Interviewer: The target is a bacterial DUF4124 domain-containing protein, or possibly one domain of it: MRYLSLLFFGAFSAQATVYKCDTNGVVEFSQFPCADNAEALDMRPVGTALSGTPGEFRQQVDAVKRRSRFVEFQIAKLEQERTQAVDELKSEQYKLRRSFPRAEELTAIAQKIERTEQRYAERISTERATLRGLQAQVVTLERQYAQTSN

The starting design is a 73-residue minibinder: PSMAELRRMRAQVIQAARDGNRQRLADLMDELIDDMFEVFREQRRSGGRNAREIQELIDEILSIYQIADAALQ

A model of the two together, with the target as the first chain:
Amino acid sequence: MRYLSLLFFGAFSAQATVYKCDTNGVVEFSQFPCADNAEALDMRPVGTALSGTPGEFRQQVDAVKRRSRFVEFQIAKLEQERTQAVDELKSEQYKLRRSFPRAEELTAIAQKIERTEQRYAERISTERATLRGLQAQVVTLERQYAQTSN
Amino acid sequence: PSMAELRRMRAQVIQAARDGNRQRLADLMDELIDDMFEVFREQRRSGGRNAREIQELIDEILSIYQIADAALQ
Repeated sequence: MRYLSLLFFGAFSAQATVYKCDTNGVVEFSQFPCADNAEALDMRPVGTALSGTPGEFRQQVDAVKRRSRFVEFQIAKLEQERTQAVDELKSEQYKLRRSFPRAEELTAIAQKIERTEQRYAERISTERATLRGLQAQVVTLERQYAQTSN
Repeated sequence: PSMAELRRMRAQVIQAARDGNRQRLADLMDELIDDMFEVFREQRRSGGRNAREIQELIDEILSIYQIADAALQ
């Protein structure tokens, strides 16, 4: 019995290292360090040290899913903030148009709206990439568990 | 959720962290996420009328969640 358990743990070492790379808000997953800020995802402790029981595996998966739900919440918060900021600027633009504006003033407020929308779009894109990474991590954990269970 | 309910939730999170009760912290974090999506649904229904109050609720839920997350560290 004890020797069988030791052989079971030995099988976990076959997993390849995965790196998370974030380049200008674009997230990529690679078997190689693909950027200076490459973050090695440590799959072995989650799958290797704890995959002996279904309860321990489920706790690990639940933790990643919970973080995924939190990132979904962060995206929703950013979308709400974007709407508020843009609506305020559009209100300012409306008032400006009614006050005989100079062409430069109209251009400036239009550019401010565009920059504001772009800043939020970049932040939201980053969080959506994080969400995709967490969802991929769940798939990886589930696959590791199936491999160690036969 | 109300601010009073969130104050009670904060106390529960702090006590669970002091007790080292990891399952309780995880359960409270799931409840906080559920509360947050409920707040967003209310914001959409209200058409933005209660924006200040809704923002305060969102900020409080985030603060409590971060305490629980740090404790689960």

Where do they meet?

Designer: The binder's second and third helices lie against a target helix, where Phe70 and Phe73 offer a hydrophobic patch flanked by positively charged Arg66, Arg69 and Lys77. All structures and binding outcomes here are computed, with no experiment behind them. Each mutant is built on and compared with the reference, the best design so far.

Interviewer: What happens with Ile33Met + Leu62Ala in the binder?

Designer: Ile33 rests against target Arg69, and Leu62 against target Phe70, Phe73 and Lys77. Predicted binding is weaker, and no reliable pose emerges. Alanine probably leaves the aromatic patch underfilled, though either replacement could be responsible.

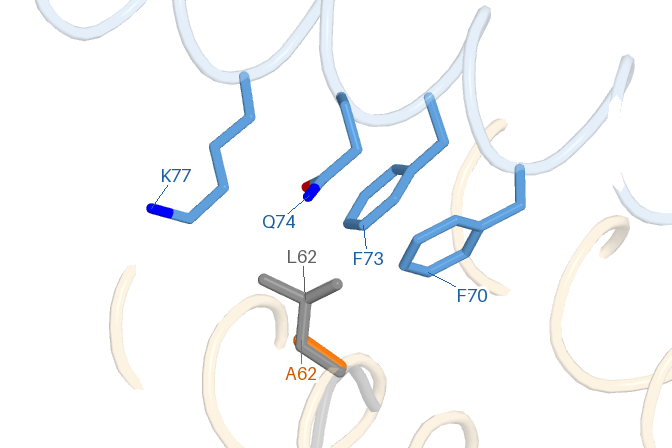
Binder Leu62Ala near target Phe70, Phe73, Gln74 and Lys77, with the old side chain gray, the new one orange and target residues blue. Throughout, dashed lines are the polar contacts of just the one model drawn; only those that persist from model to model count as bonds in the text.

Interviewer: And Tyr65Phe?

Designer: Binder Tyr65 lies against target Phe70. This mutant has weaker predicted binding and an uncertain placement. Only a hydroxyl is removed, and the starting contacts don't explain why that matters.

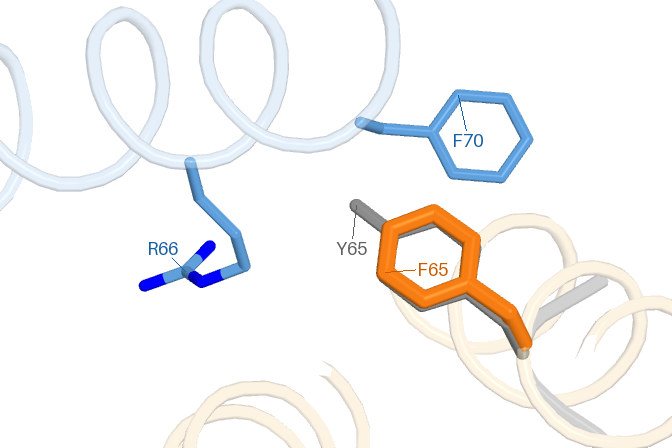
Binder Tyr65Phe near target Arg66 and Phe70.

Interviewer: What about Asp59Gln?

Designer: Binder Asp59 only grazes target Lys77. Predicted binding is about the same. Glutamine makes no lasting contact, so the charge seems to contribute little in this design. We keep the starting reference.

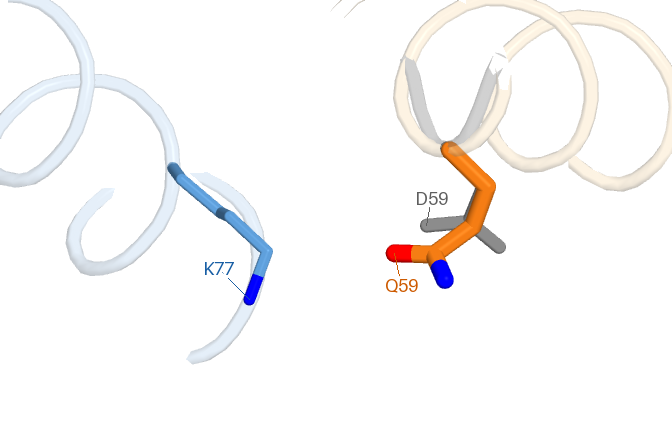
Binder Asp59Gln near target Lys77.

Interviewer: How does Ile33Gln + Leu62Met fare?

Designer: Again, Ile33 meets target Arg69, while Leu62 meets target Phe70, Phe73 and Lys77. Predicted binding is far stronger, making this the new reference. Gln33 hydrogen-bonds to target Arg69 and packs against both it and Phe73. Met62 keeps leucine's partners and adds target Gln74. Binder Asp59 gains a salt bridge to target Lys77, while binder Asp34 loses its bridge to target Arg69. A polar partner for arginine and a flexible hydrophobic chain both plausibly help, but their effects can't be separated.

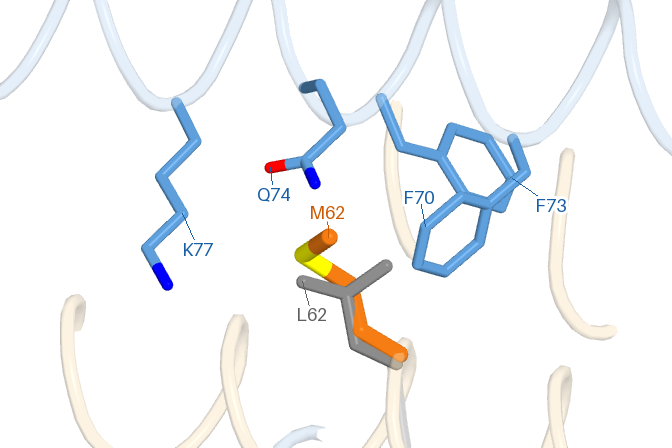
Binder Leu62Met near target Phe70, Phe73, Gln74 and Lys77.

Interviewer: What does Arg18Glu do?

Designer: Binder Arg18, in the first helix, hydrogen-bonds to the backbone of target Val27. Reversing its charge leaves predicted binding essentially unchanged. Glutamate has no steady partner, which suggests that bond is dispensable.

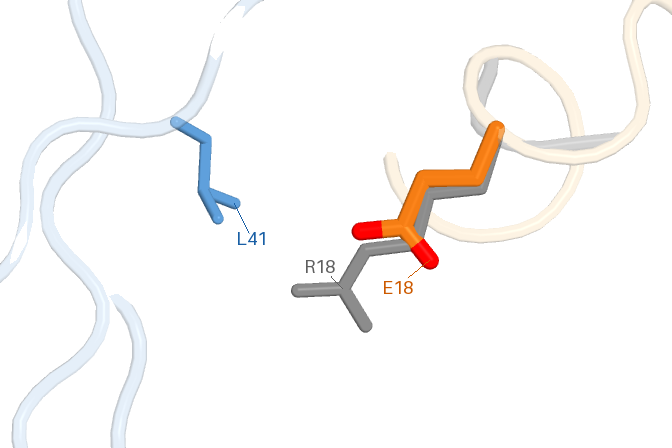
Binder Arg18Glu near target Leu41.

Interviewer: And Gln43Glu + Ala70Ile?

Designer: Binder Gln43 leans on target Gln80, and binder Ala70 on target Leu41. Predicted binding holds level. The pose shifts, with Glu43 just brushing target Gln80 and Ile70 reaching target Val18. Other peripheral contacts disappear, so this looks like an even trade.

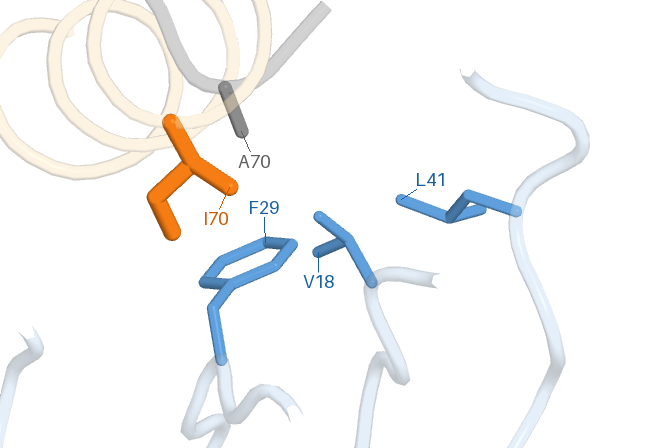
Binder Ala70Ile near target Val18, Phe29 and Leu41.

Interviewer: What about Gln73Met, at the binder's tip?

Designer: That glutamine lightly touches target Asp42 and Arg66. There is no real change in predicted binding. Methionine only skims target Met43, Arg44 and Arg66, probably burying too little surface to help.

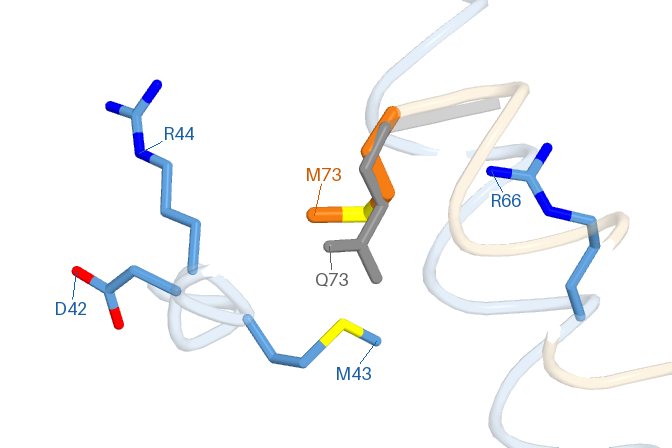
Binder Gln73Met near target Asp42, Met43, Arg44 and Arg66.

Interviewer: How about Ile67Met + Leu72Tyr?

Designer: In the binder's third helix, Ile67 contacts target Phe29 and Leu72 contacts target Arg66. The pair makes predicted binding far weaker. Tyr72 stays against that arginine, but Met67 loses steady contact, and binder Tyr65 leaves target Arg69. Lost packing or tyrosine's bulk could be the cause.

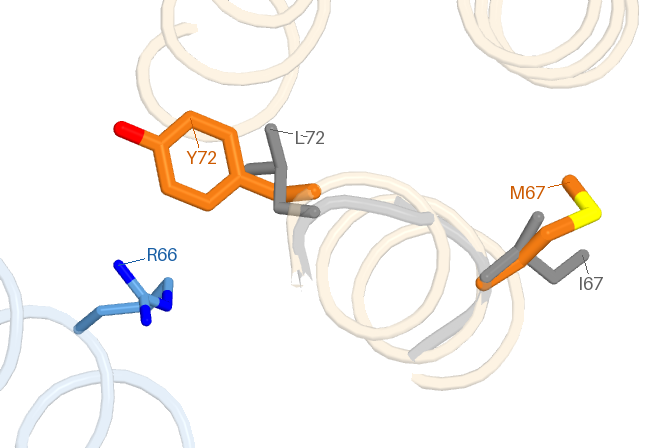
Binder Ile67Met + Leu72Tyr, with target Arg66.

Interviewer: What comes of Met36Leu?

Designer: Binder Met36, in the second helix, packs against target Phe73. Predicted binding is much weaker, with no dependable pose. Leucine is also hydrophobic, but shorter and branched, so it may not fit the ring as methionine does.

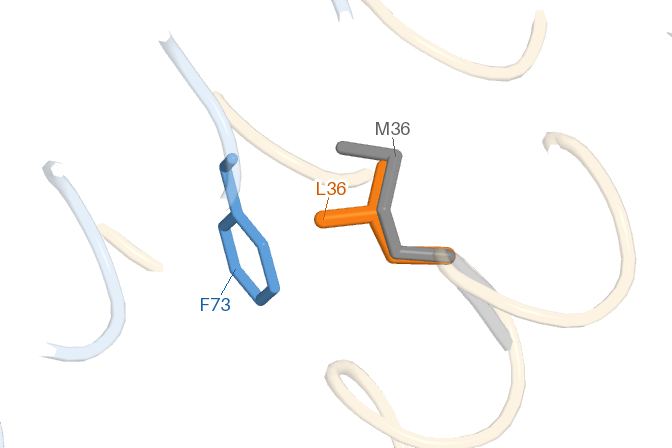
Binder Met36Leu near target Phe73.

Interviewer: And Gln33Glu?

Designer: Binder Gln33 hydrogen-bonds to target Arg69 and touches target Phe73. Predicted binding stays about level. Glutamate forms a salt bridge with the arginine but loses the ring contact, and the two effects may cancel. Glutamine stays in the reference.

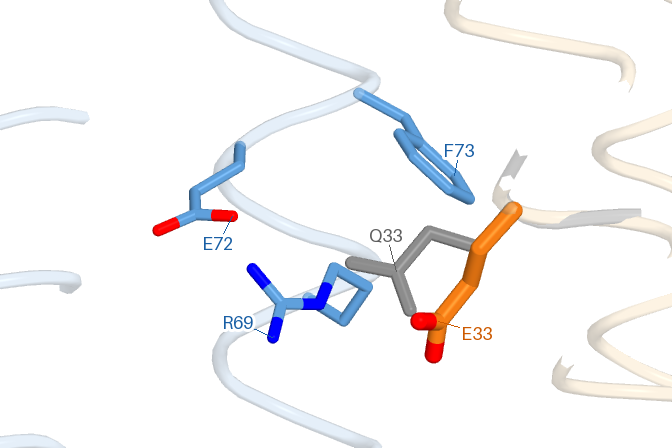
Binder Gln33Glu near target Arg69, Glu72 and Phe73.

Interviewer: What about Met36Ile + Leu72Ile?

Designer: Met36 sits on target Phe73, and Leu72 on target Arg66. Here predicted binding is far weaker and the pose unreliable. Given the leucine result, branching at binder position 36 is a likely problem, although Ile72 may contribute.

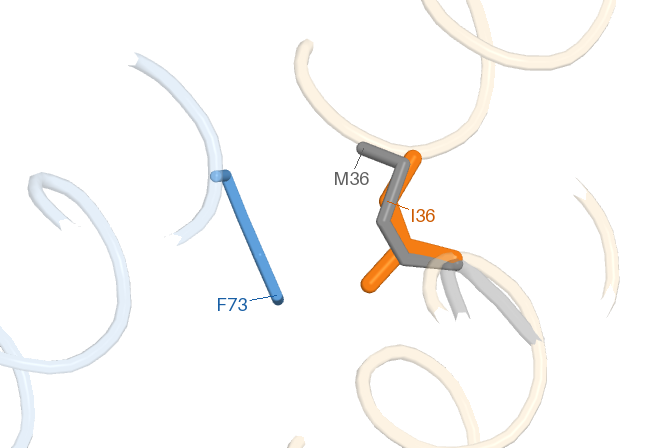
Binder Met36Ile near target Phe73.

Interviewer: How does Gln43Glu + Ala71Glu do?

Designer: Binder Gln43 contacts target Gln80, while binder Ala71 grazes target Phe29. Far weaker binding is predicted, without a settled pose. Glu43 is tolerated alongside Ile70, so suspicion falls on Glu71, which may put a charge against the aromatic ring. Neither is tested alone.

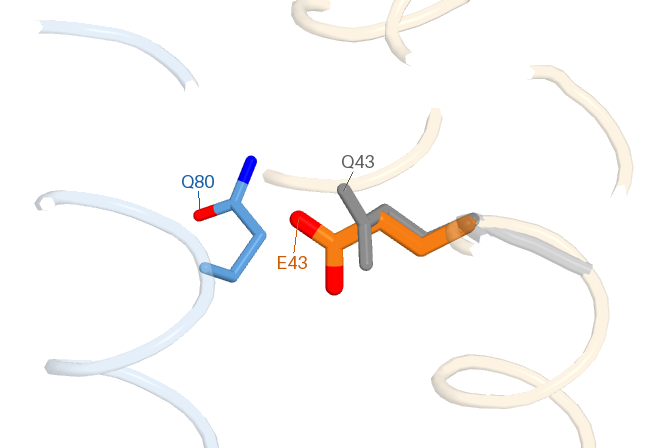
Binder Gln43Glu near target Gln80.

Interviewer: And Gln33Phe + Asp59Pro?

Designer: Gln33 has its hydrogen bond to target Arg69, and Asp59 its salt bridge to target Lys77. Predicted binding is weaker. In a shifted pose, Phe33 packs against target Arg66, Arg69 and Phe70, but both polar links are gone. Proline may also distort the binder's third helix.

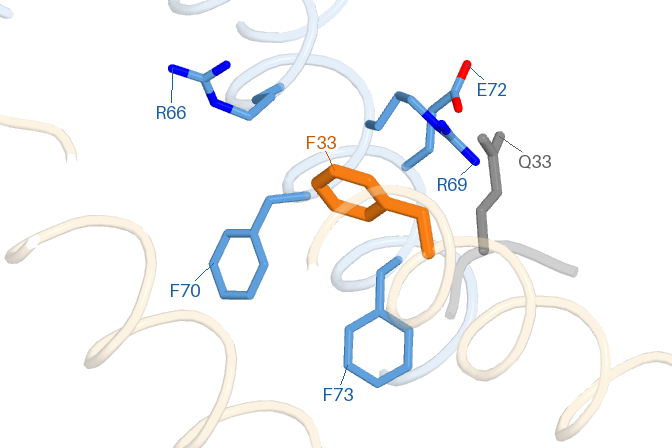
Binder Gln33Phe near target Arg66, Arg69, Phe70, Glu72 and Phe73.

Interviewer: What happens with Gln55Tyr?

Designer: Binder Gln55 makes glancing contact with target Lys77, Gln80 and Glu81. Predicted binding becomes much weaker, and the binder can't be placed with confidence. A large ring may crowd this polar edge, though such light contacts hardly explain the size of the loss.

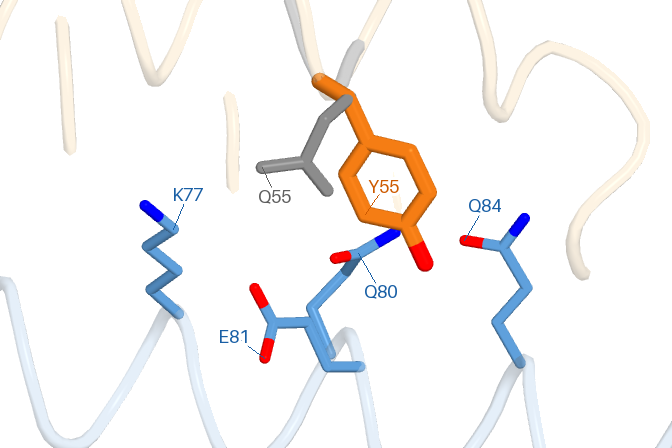
Binder Gln55Tyr near target Lys77, Gln80, Glu81 and Gln84.

Interviewer: And Ala71Val?

Designer: Binder Ala71 is just within reach of target Phe29. Predicted binding hardly moves. Valine does pack against the ring, so a small hydrophobic group seems to fit there without adding much.

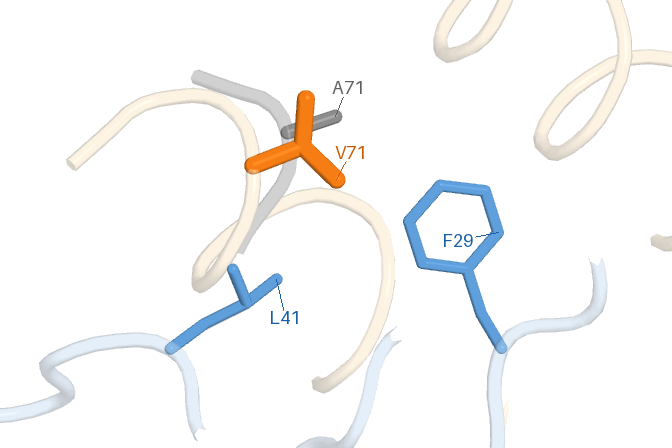
Binder Ala71Val near target Phe29 and Leu41.

Interviewer: What about Asp69Trp?

Designer: Binder Asp69 lies against target Met43 and Arg66, forming a salt bridge with the arginine. The result is far weaker predicted binding and no trustworthy pose. Tryptophan removes the complementary charge and adds considerable bulk, and either could disrupt the fit.

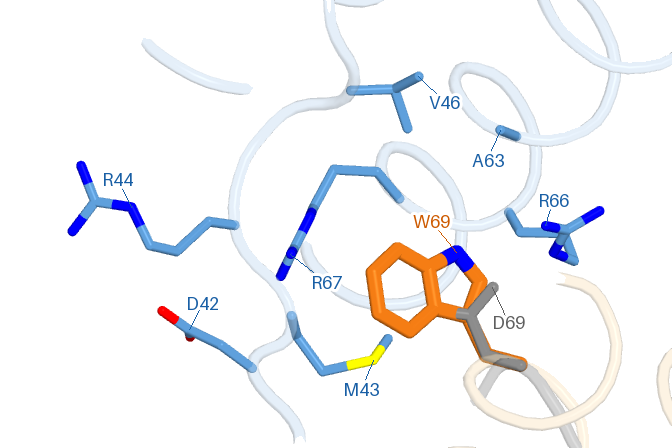
Binder Asp69Trp near target Met43, Arg66, Arg67 and their neighbors.

Interviewer: How does Ser63Thr fare?

Designer: Binder Ser63 hydrogen-bonds to target Gln31. Predicted binding is stronger, and this mutant becomes the reference. Threonine only brushes that glutamine, and binder Ala17 loses contact with target Phe29, so the contacts don't account for the gain.

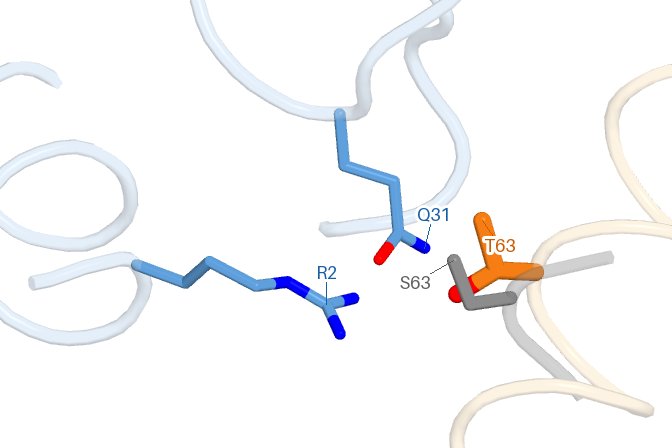
Binder Ser63Thr near target Arg2 and Gln31.

Interviewer: And Phe37Ser + Tyr65Met?

Designer: Binder Phe37 now only grazes target Arg69. Binder Tyr65 packs against target Arg69, Phe70 and Phe73 and hydrogen-bonds to the backbone of target Arg66. The pair gives stronger predicted binding, so both enter the reference. The pose shifts: Ser37 hydrogen-bonds to target Arg69, Met65 keeps both aromatic contacts, and binder Asp30 forms a salt bridge with target Arg66. Smaller side chains may let the helices settle differently, though neither replacement can take sole credit. Despite the phenylalanine result, the tyrosine hydroxyl is dispensable in this setting.

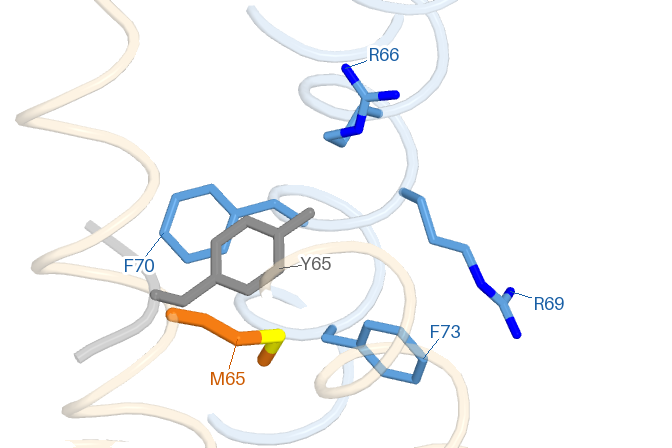
Binder Tyr65Met near target Arg66, Arg69, Phe70 and Phe73.

Interviewer: What does Arg10Leu do?

Designer: Binder Arg10, in the first helix, has no persistent target contact. With leucine, predicted binding is weaker. Leu10 reaches target Phe29, but the pose moves, taking binder Met29 off target Arg66 and Phe70, and binder Ile58 off target Lys77. The peripheral gain appears to cost more central packing.

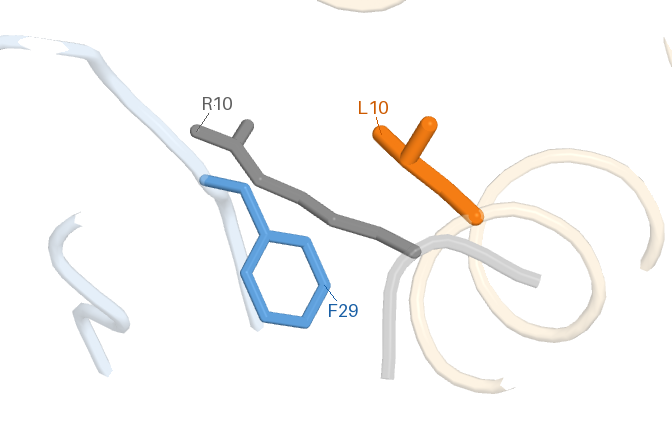
Binder Arg10Leu near target Phe29.

Interviewer: Which design is best overall?

Designer: The one carrying Ile33Gln + Phe37Ser + Leu62Met + Ser63Thr + Tyr65Met. Its modelled interface is confident, and its predicted binding is far stronger than the starting design's.

Its sequence is: PSMAELRRMRAQVIQAARDGNRQRLADLMDELQDDMSEVFREQRRSGGRNAREIQELIDEIMTIMQIADAALQ

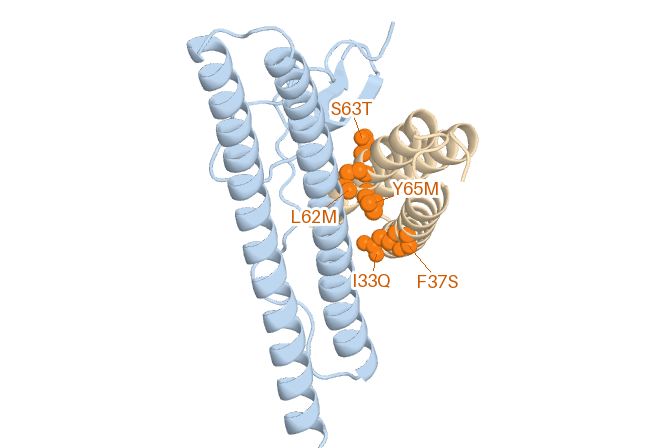
The whole final complex, with the target pale blue, the binder pale orange and side chains that differ from the start as orange spheres.

Interviewer: So what does this target want from a binder?

Designer: The predictions favor flexible hydrophobic side chains over target Phe70 and Phe73, supplied by binder methionines 29, 36, 62 and 65, with binder Phe40 alongside. Around that patch, they favor polar or acidic partners for the positive charges. Target Arg69 suits glutamine or glutamate at binder position 33 and bonds to binder Ser37. In the final model, binder Asp30, Asp59 and Asp69 pair with target Arg66, Lys77 and Arg67, respectively. Threonine is preferred to serine at binder position 63, for unclear reasons.

They disfavor branched side chains at binder position 36 and large aromatics at 55 and 69. Less certainly, since the evidence comes from pairs, they argue against alanine at binder position 62, proline at 59 and glutamate at 71. Extra hydrophobic contact around target Phe29 brings no predicted gain, and is best avoided if it draws the binder off the central patch.